Target, a DUF1844 domain-containing protein from an Actinomycetes bacterium: MTNIEETPQDEPFADGDEVDALRRELADADPGVVISNHCYGLFELAAVYLSEMPPRLNAAQVAIDALAALVETMGDRLGEAQVPLNEALAQLRLAWVQLSAVPSPDPKSGAATEGTSEVAPD

Starting design, a 68-residue minibinder: NIPKKIFKKLLRIFEKIADSIYREYEKYKRRGDDKDDRFILRLFEIMLENTETIIEIFRRIIEELDEQ

Modelled complex:
């Protein structure tokens, strides 16, 4: 058994120190930046759902609601991301409403009547 | 075409976000490699890659709608 590499055999991966360093870097990271990264992911997810043919409105709503909860709760703790994330949230909500108003094939387009009586005008 | 207009607005927001992320990334990168910013720099790199991918997807969707 040669220990020429001088790497401690008990910990050939040095993973203990490396894992502790990574954990410390994560714990020391600005939580506003970390959470803003998640918020950008939710914005992207919602936009992908809205871009589907047909749009996946229910899935997009889920992502929009999650994004809104984070943005509204974090507020100025998002730092420099607060403004662009609020703009993104506003645009997602507008896109969702506009796409929901485009007629889509009813799953059971029964007697056309149905589509007319439950319009949620806005 | 209404979906095309909607996607163009979303694309503009993606482009603004990518620019904002890129400027913050460059600011952190210039602060020096000996700071404890390695995790944040990787986070910015991931966010930029994802955002650039979404931008390309939306540009392609819009181009396809323009061809109709």
């Amino acid at each position: 058994m040669t220990n020429i590499e001088e790497t401690p055999q008990d910990e050939p991966f040095a993973d203990g120190d490396e894992v502790d360093a990574l954990r410390r870097e994560l714990a020391d990271a600005d939580p506003g930046v970390v959470i803003s990264n998640h918020c950008y992911g939710l914005f992207e997810l919602a936009a992908v759902y809205l871009s589907e043919m047909p749009p996946r409105l229910n899935a997009a709503q889920v992502a929009i609601d999650a994004l809104a909860a984070l943005v509204e709760t974090m507020g100025d703790r998002l730092g420099e991301a607060q403004v662009p994330l609020n703009e993104a949230l506003a645009q997602l909500r507008l896109a969702w409403v506009q796409l929901s108003a485009v007629p889509s094939p009813d799953p059971k387009s029964g007697a056309a009547t149905e589509g007319t009586s439950e319009v949620a005008p806005d | 075409n209404i979906p095309k207009k909607i996607f163009k607005k979303l694309l503009r927001i993606f482009e603004k976000i990518a620019d904002s992320i890129y400027r913050e990334y460059e600011k952190y990168k210039r602060r020096g490699d000996d700071k404890d910013d390695r995790f944040i720099l990787r986070l910015f790199e991931i966010m930029l890659e994802n955002t650039e991918t979404i931008i390309e997807i939306f540009r392609r969707i819009i181009e396809e709608l323009d061809e109709q």

The binder laid two helices across a largely helical site. Target Y40, F43 and A47 formed its nonpolar middle, with L26, A29 and V33 toward one end, A95 and L99 toward the other, and acidic E25, E44 and E80 nearby. Both the structures and the binding changes described here were computed, not measured.

The first trial made binder edits F7L and F14L. F7 had rested on target S51, and F14 on target F43, E44 and A47. Predicted binding was greatly enhanced, and this variant became the current lead. L7 kept target S51 and L14 kept only F43, while binder L10, I13 and I17 reached target L50, E87 and P84, respectively. Smaller side chains may have let the first helix settle more snugly.

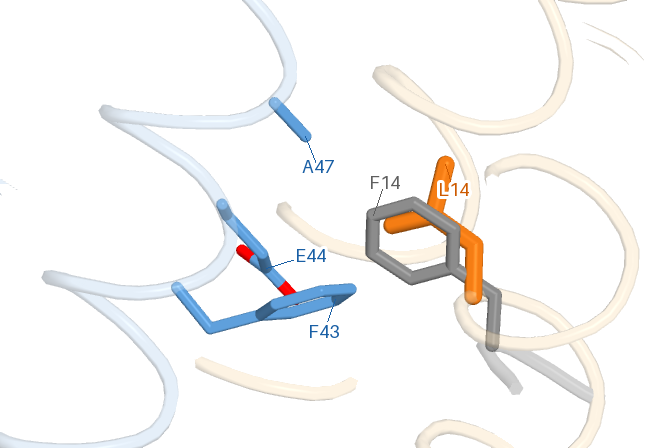
F14L beside target F43, E44 and A47, with the old side chain gray, the new one orange and the target blue. Only one of the repeated predictions is pictured each time, with dashes for its possible hydrogen bonds; only those that persist from model to model count as bonds in the text.

I6L and L10N changed residues that lay against target A95, Q98 and L99, and against target L50 and A95, respectively. The pair was strongly unfavorable for predicted binding. The binder could not be placed reliably, so its new contacts were unknown. A polar amide plausibly suited this nonpolar patch poorly, though I6L may have contributed.

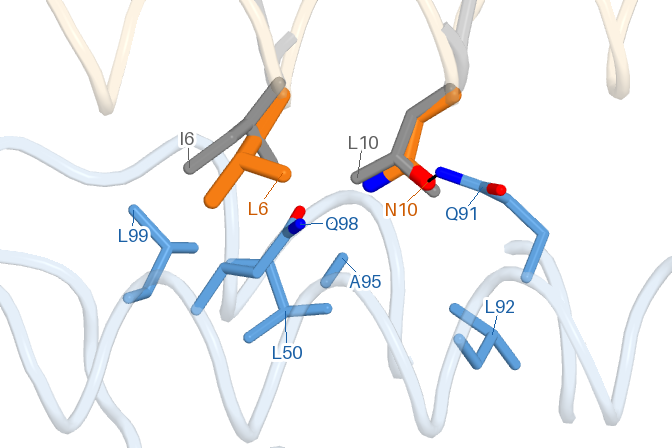
I6L and L10N near target L50, A95, Q98 and L99.

Y28N and M47H replaced a tyrosine on target V33 and a methionine on target N37, Y40 and G41. The variant was modelled as a far worse binder than the current lead. H47 hydrogen-bonded to target N37 and E44, but N28 had no lasting partner, and first-helix contacts with target E87 were lost. The new polar bonds apparently could not make up for lost packing.

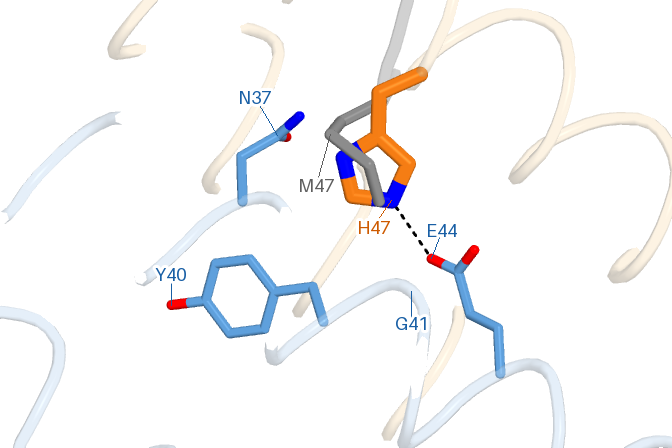
M47H among target N37, Y40, G41 and E44.

Next came I21Q, E24I and F58L. I21 had touched target Y40, E24 the like-charged target E80, and F58 target A47 and S51. Predicted binding was sharply diminished. No dependable arrangement emerged, and weakening two hydrophobic contacts may have outweighed any relief of charge repulsion.

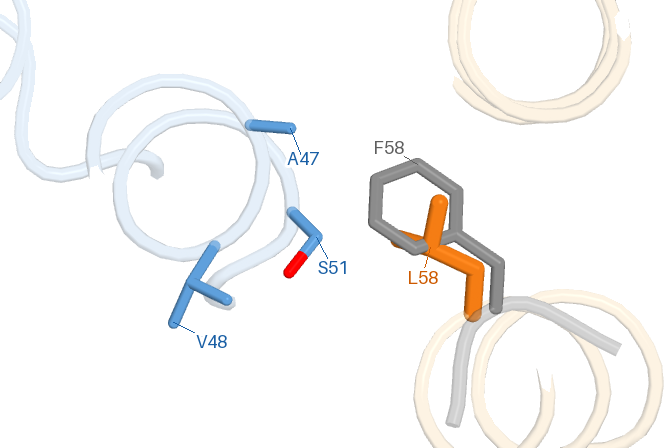
F58L beside target A47, V48 and S51.

K35F, F39Y and T51N were tried together. Loop residue K35 had grazed target E25, F39 had covered target E25, L26, A29 and V34, and T51 had hydrogen-bonded to target E44. The set was highly unfavorable for computed binding. Y39 kept the same neighbors, but F35 found no stable contact and N51 only brushed target E44. The lost hydrogen bond or a partly buried tyrosine hydroxyl could have been responsible.

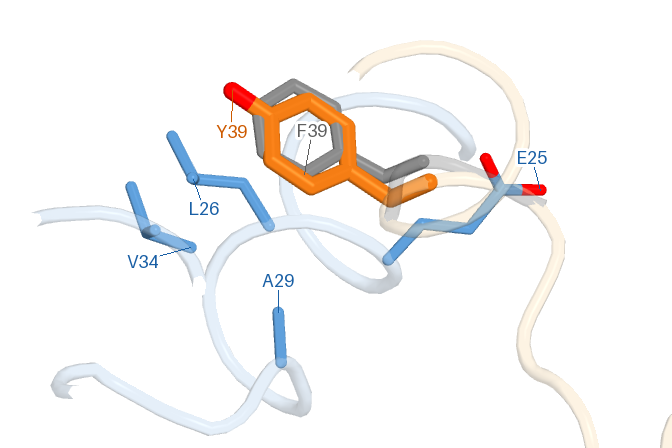
F39Y against target E25, L26, A29 and V34.

I2N and S20Y altered an isoleucine skimming target V102 and a serine on target P84. This variant was predicted to be a worse binder than the current lead. N2 made no persistent contact, whereas Y20 spread over target Y40, E80, A81 and P84 and hydrogen-bonded to the A81 backbone. These richer contacts did not explain the decline.

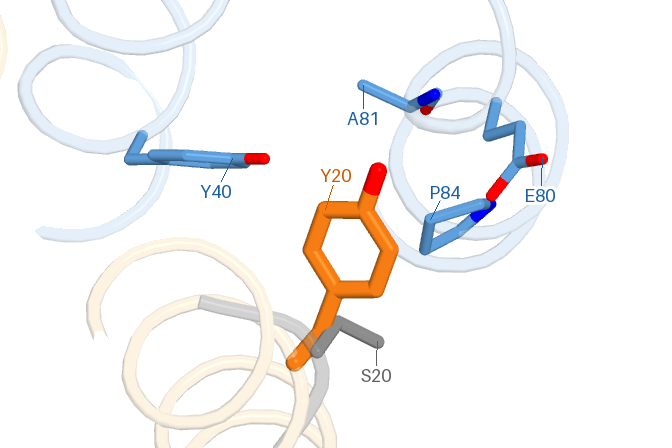
S20Y beside target Y40, E80, A81 and P84.

The next trial examined K9R, I57L and I61Y. K9 had just reached target Q98, I57 had no regular partner, and I61 had leaned on target S51. Predicted binding was enhanced, and all three edits entered the current lead. R9 lay along target Q91 and L94 and hydrogen-bonded to Q98, L57 stayed free, and Y61 kept target S51. Binder R42 also gained a salt bridge to target E25. Arginine's reach was a plausible cause, but it was not tested alone.

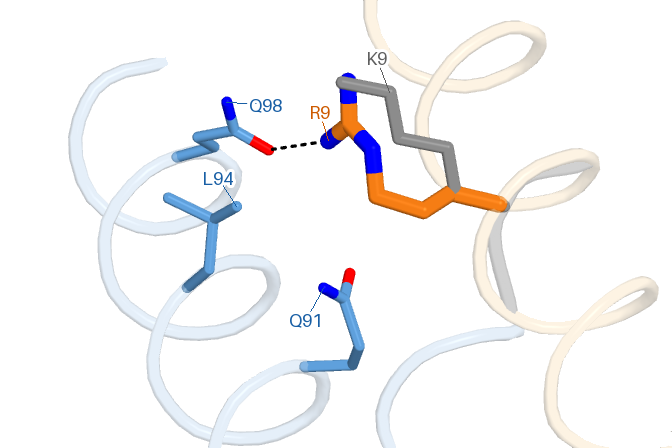
K9R beside target Q91, L94 and Q98.

I21F, D36S and F58Y followed. I21 had met target Y40, D36 had brushed target E25, and F58 had sat on target A47 and S51. The combination was very unfavorable for modelled binding. F21 and Y58 kept those partners, Y58 adding a hydrogen bond to the A47 backbone, while S36 stayed peripheral. Binder R9, I13 and I17 each lost packing, suggesting that added bulk displaced the first helix.

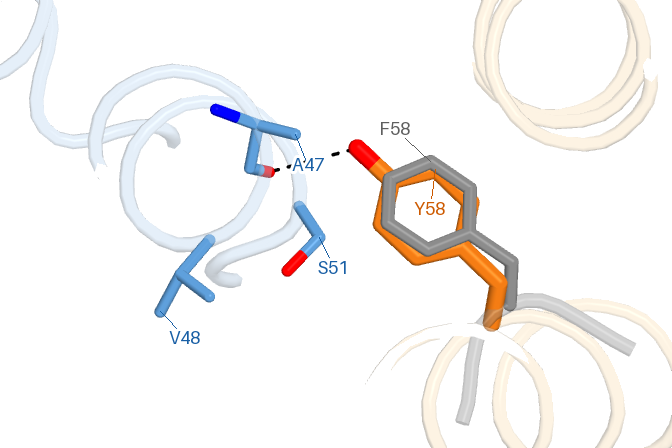
F58Y beside target A47, V48 and S51.

E24N and K27D changed the pair facing target E80. E24 had hydrogen-bonded to target Y40, and K27 had formed a salt bridge with E80. The variant was a much worse predicted binder than the current lead. N24 only skimmed target E80, and D27 was disengaged. Losing both polar links while placing an acid near an acidic loop was the likely cost.

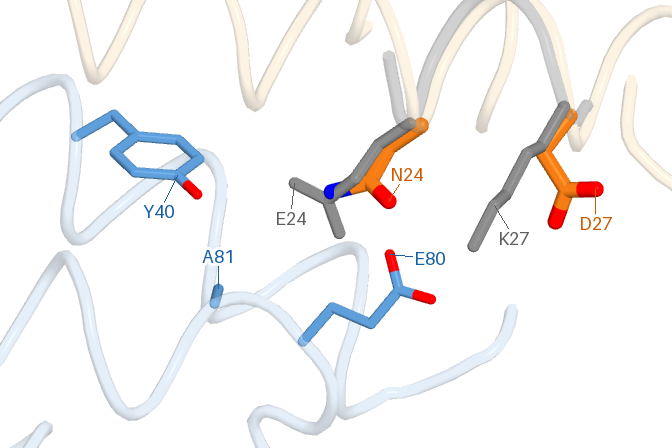
E24N and K27D near target Y40, E80 and A81.

F39K and M47Y replaced a ring on target E25, L26 and V34 and a flexible chain on target Y40 and G41. Computed binding was greatly diminished. K39 retained only target E25, Y47 met only target N37, and binder E24 lost its bond to target Y40. Lysine probably covered the nonpolar patch poorly, and tyrosine may have been too bulky at position 47.

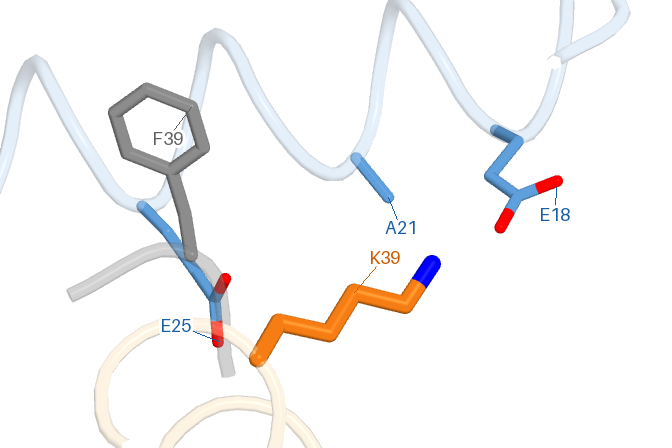
F39K near target E18, A21 and E25, with the old binder overlaid on the new pose.

I40F and R42V changed an isoleucine on target A29 and V33 and an arginine paired with target E25. The edits were strongly unfavorable for predicted binding. The complex was too uncertain to read contacts from, leaving crowding by the ring and loss of the positive charge as possible causes.

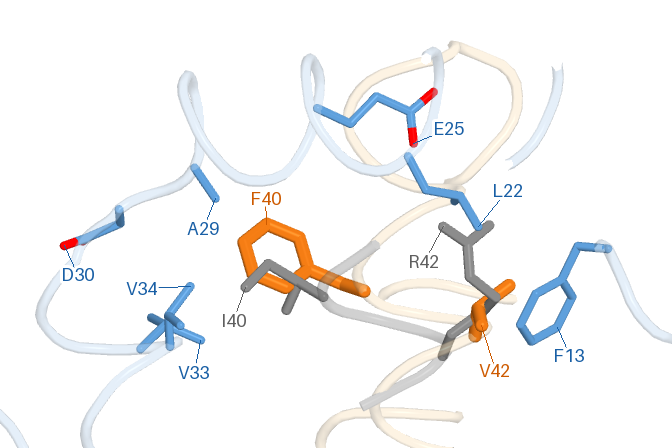
I40F and R42V near target E25, A29 and V33.

I6P and R9H came next. I6 had contacted target A95, Q98 and L99, and R9 target Q91, L94 and Q98. The variant was expected to bind far worse than the current lead. P6 kept its neighbors, but H9 merely grazed target Q98. Histidine likely lacked the reach, and proline may have strained the helix.

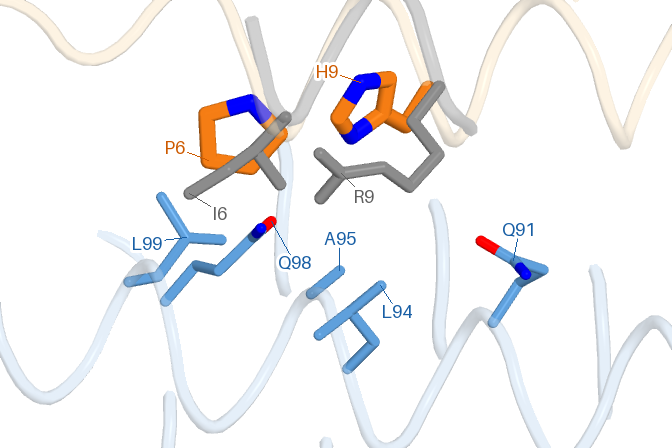
I6P and R9H beside target Q91, L94, A95, Q98 and L99.

I13V and Y61K were then examined. I13 had nestled among target F43, E87, A88 and Q91, and Y61 had rested on target S51. Modelled binding was enhanced, and both edits joined the current lead. V13 kept all its partners except target E87, and K61 still touched S51. Valine may have fitted more easily, or lysine may have complemented the acidic target, but the contacts showed no clear gain.

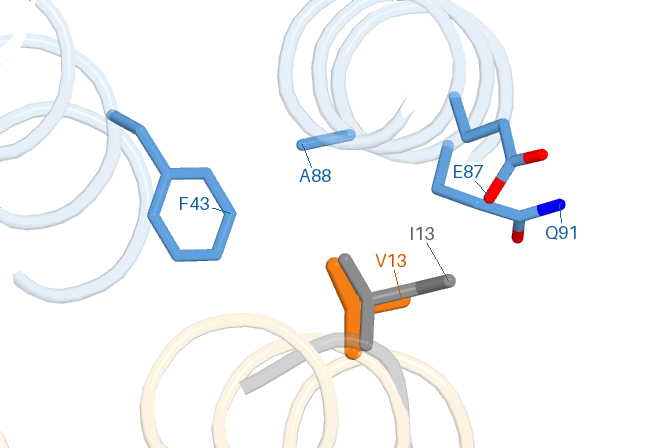
I13V among target F43, E87, A88 and Q91.

M47T and L57I changed the methionine on target N37, Y40 and G41 and a leucine at the fringe of target V48 and S51. The pair was roughly neutral for predicted binding and was not kept. T47 held target Y40 and hydrogen-bonded to N37, perhaps offsetting its smaller size, while I57 had no lasting contact.

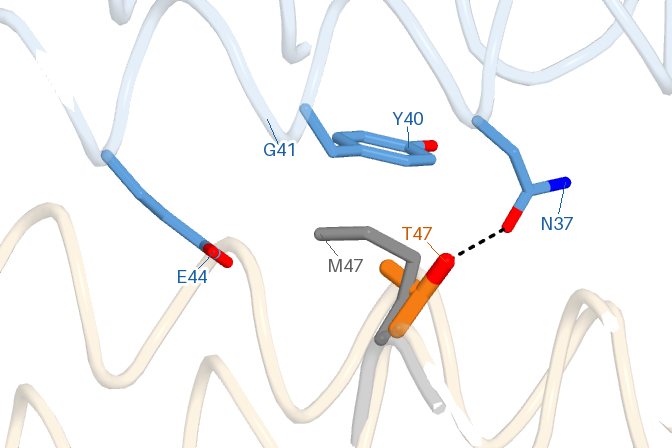
M47T among target N37, Y40, G41 and E44.

D36R, I40L and E49N were combined. D36 had grazed target E25, I40 had lain on target A29 and V33, and E49 had no regular partner. The variant was about as good a predicted binder as the current lead, which stayed in place. R36 remained marginal, L40 kept only target A29, and N49 stayed free. Two peripheral edits and a conservative swap probably cost little.

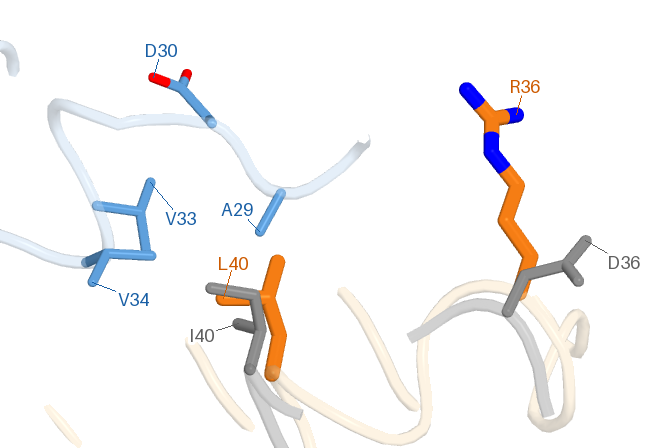
I40L and D36R with target A29, D30, V33 and V34.

D36R and I40L were also examined with F44I, which replaced a ring on target V33 and N37. Predicted binding was essentially unaffected, and the edits were not carried forward. R36 formed a salt bridge with target D28 and L40 touched both A29 and V33, but I44 scarcely reached target N37. Gains and losses may have cancelled.

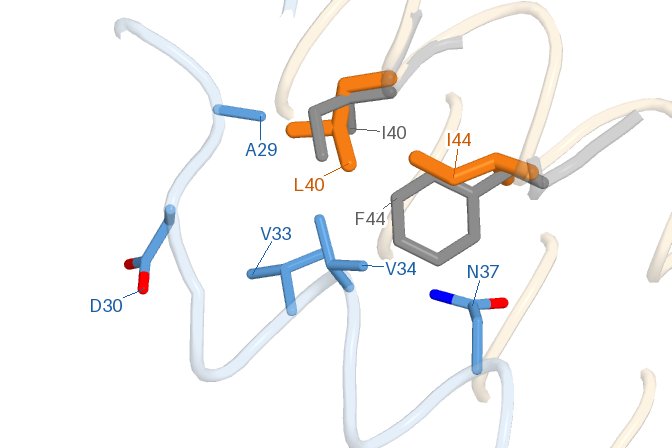
I40L and F44I near target A29, V33 and N37.

F39W was paired with F44I, changing the rings on target E25, L26 and A29 and on target V33 and N37, respectively. The pair was highly unfavorable for computed binding. W39 gained a backbone hydrogen bond to target E25 but lost A29, and I44 again only brushed target N37. Since F44I had been tolerated before, tryptophan was the likelier cause, although the earlier companion edits could have masked a cost.

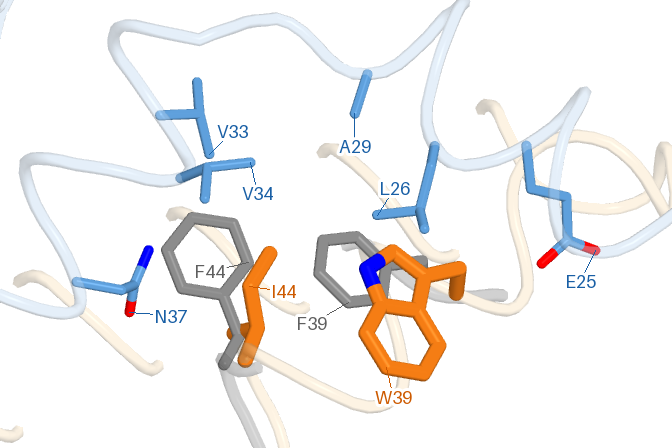
F39W and F44I near target E25, L26, A29, V33 and N37.

The best design overall carried F7L, K9R, I13V, F14L, I57L and I61K, and was predicted to bind far better than the start, with a confidently modelled interface.

Final design: NIPKKILKRLLRVLEKIADSIYREYEKYKRRGDDKDDRFILRLFEIMLENTETIIELFRRKIEELDEQ

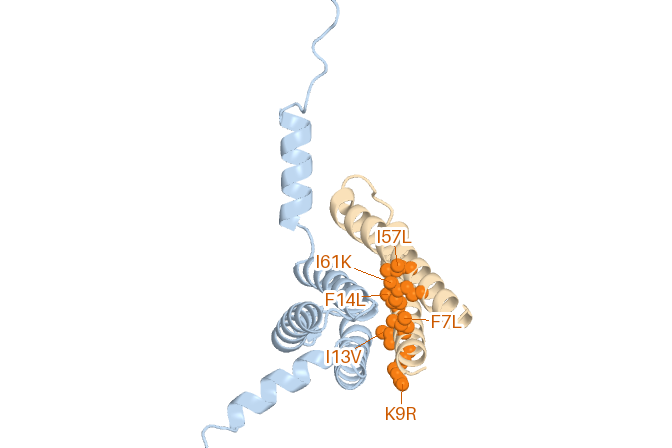
The final complex, with the target pale blue, the binder pale orange and side chains changed from the start as orange spheres.

The predictions favored modest aliphatic side chains along the binder's first helix: I6, L7, L10, V13, L14, I17 and I21, covering the target from L99 and A95 to F43 and Y40. They also favored long polar residues at the edges, with R9 along target L94, E24 bonded to target Y40 and K27 paired with target E80. On the second helix, the preferred designs kept F39 on target L26 and A29, T51 bonded to target E44, and F58 on target A47 and S51. Binder position 40 accepted isoleucine or leucine, and position 47 methionine or threonine.

Because edits came in groups, the warnings for single positions remained inferences. The predictions disfavored rings at binder positions 20, 21, 40 and 47, polar residues at 10 and 21, proline at 6, an acid at 27, and every replacement tried for F39 or F58. Extra hydrogen bonds did not rescue variants that gave up too much nonpolar fit.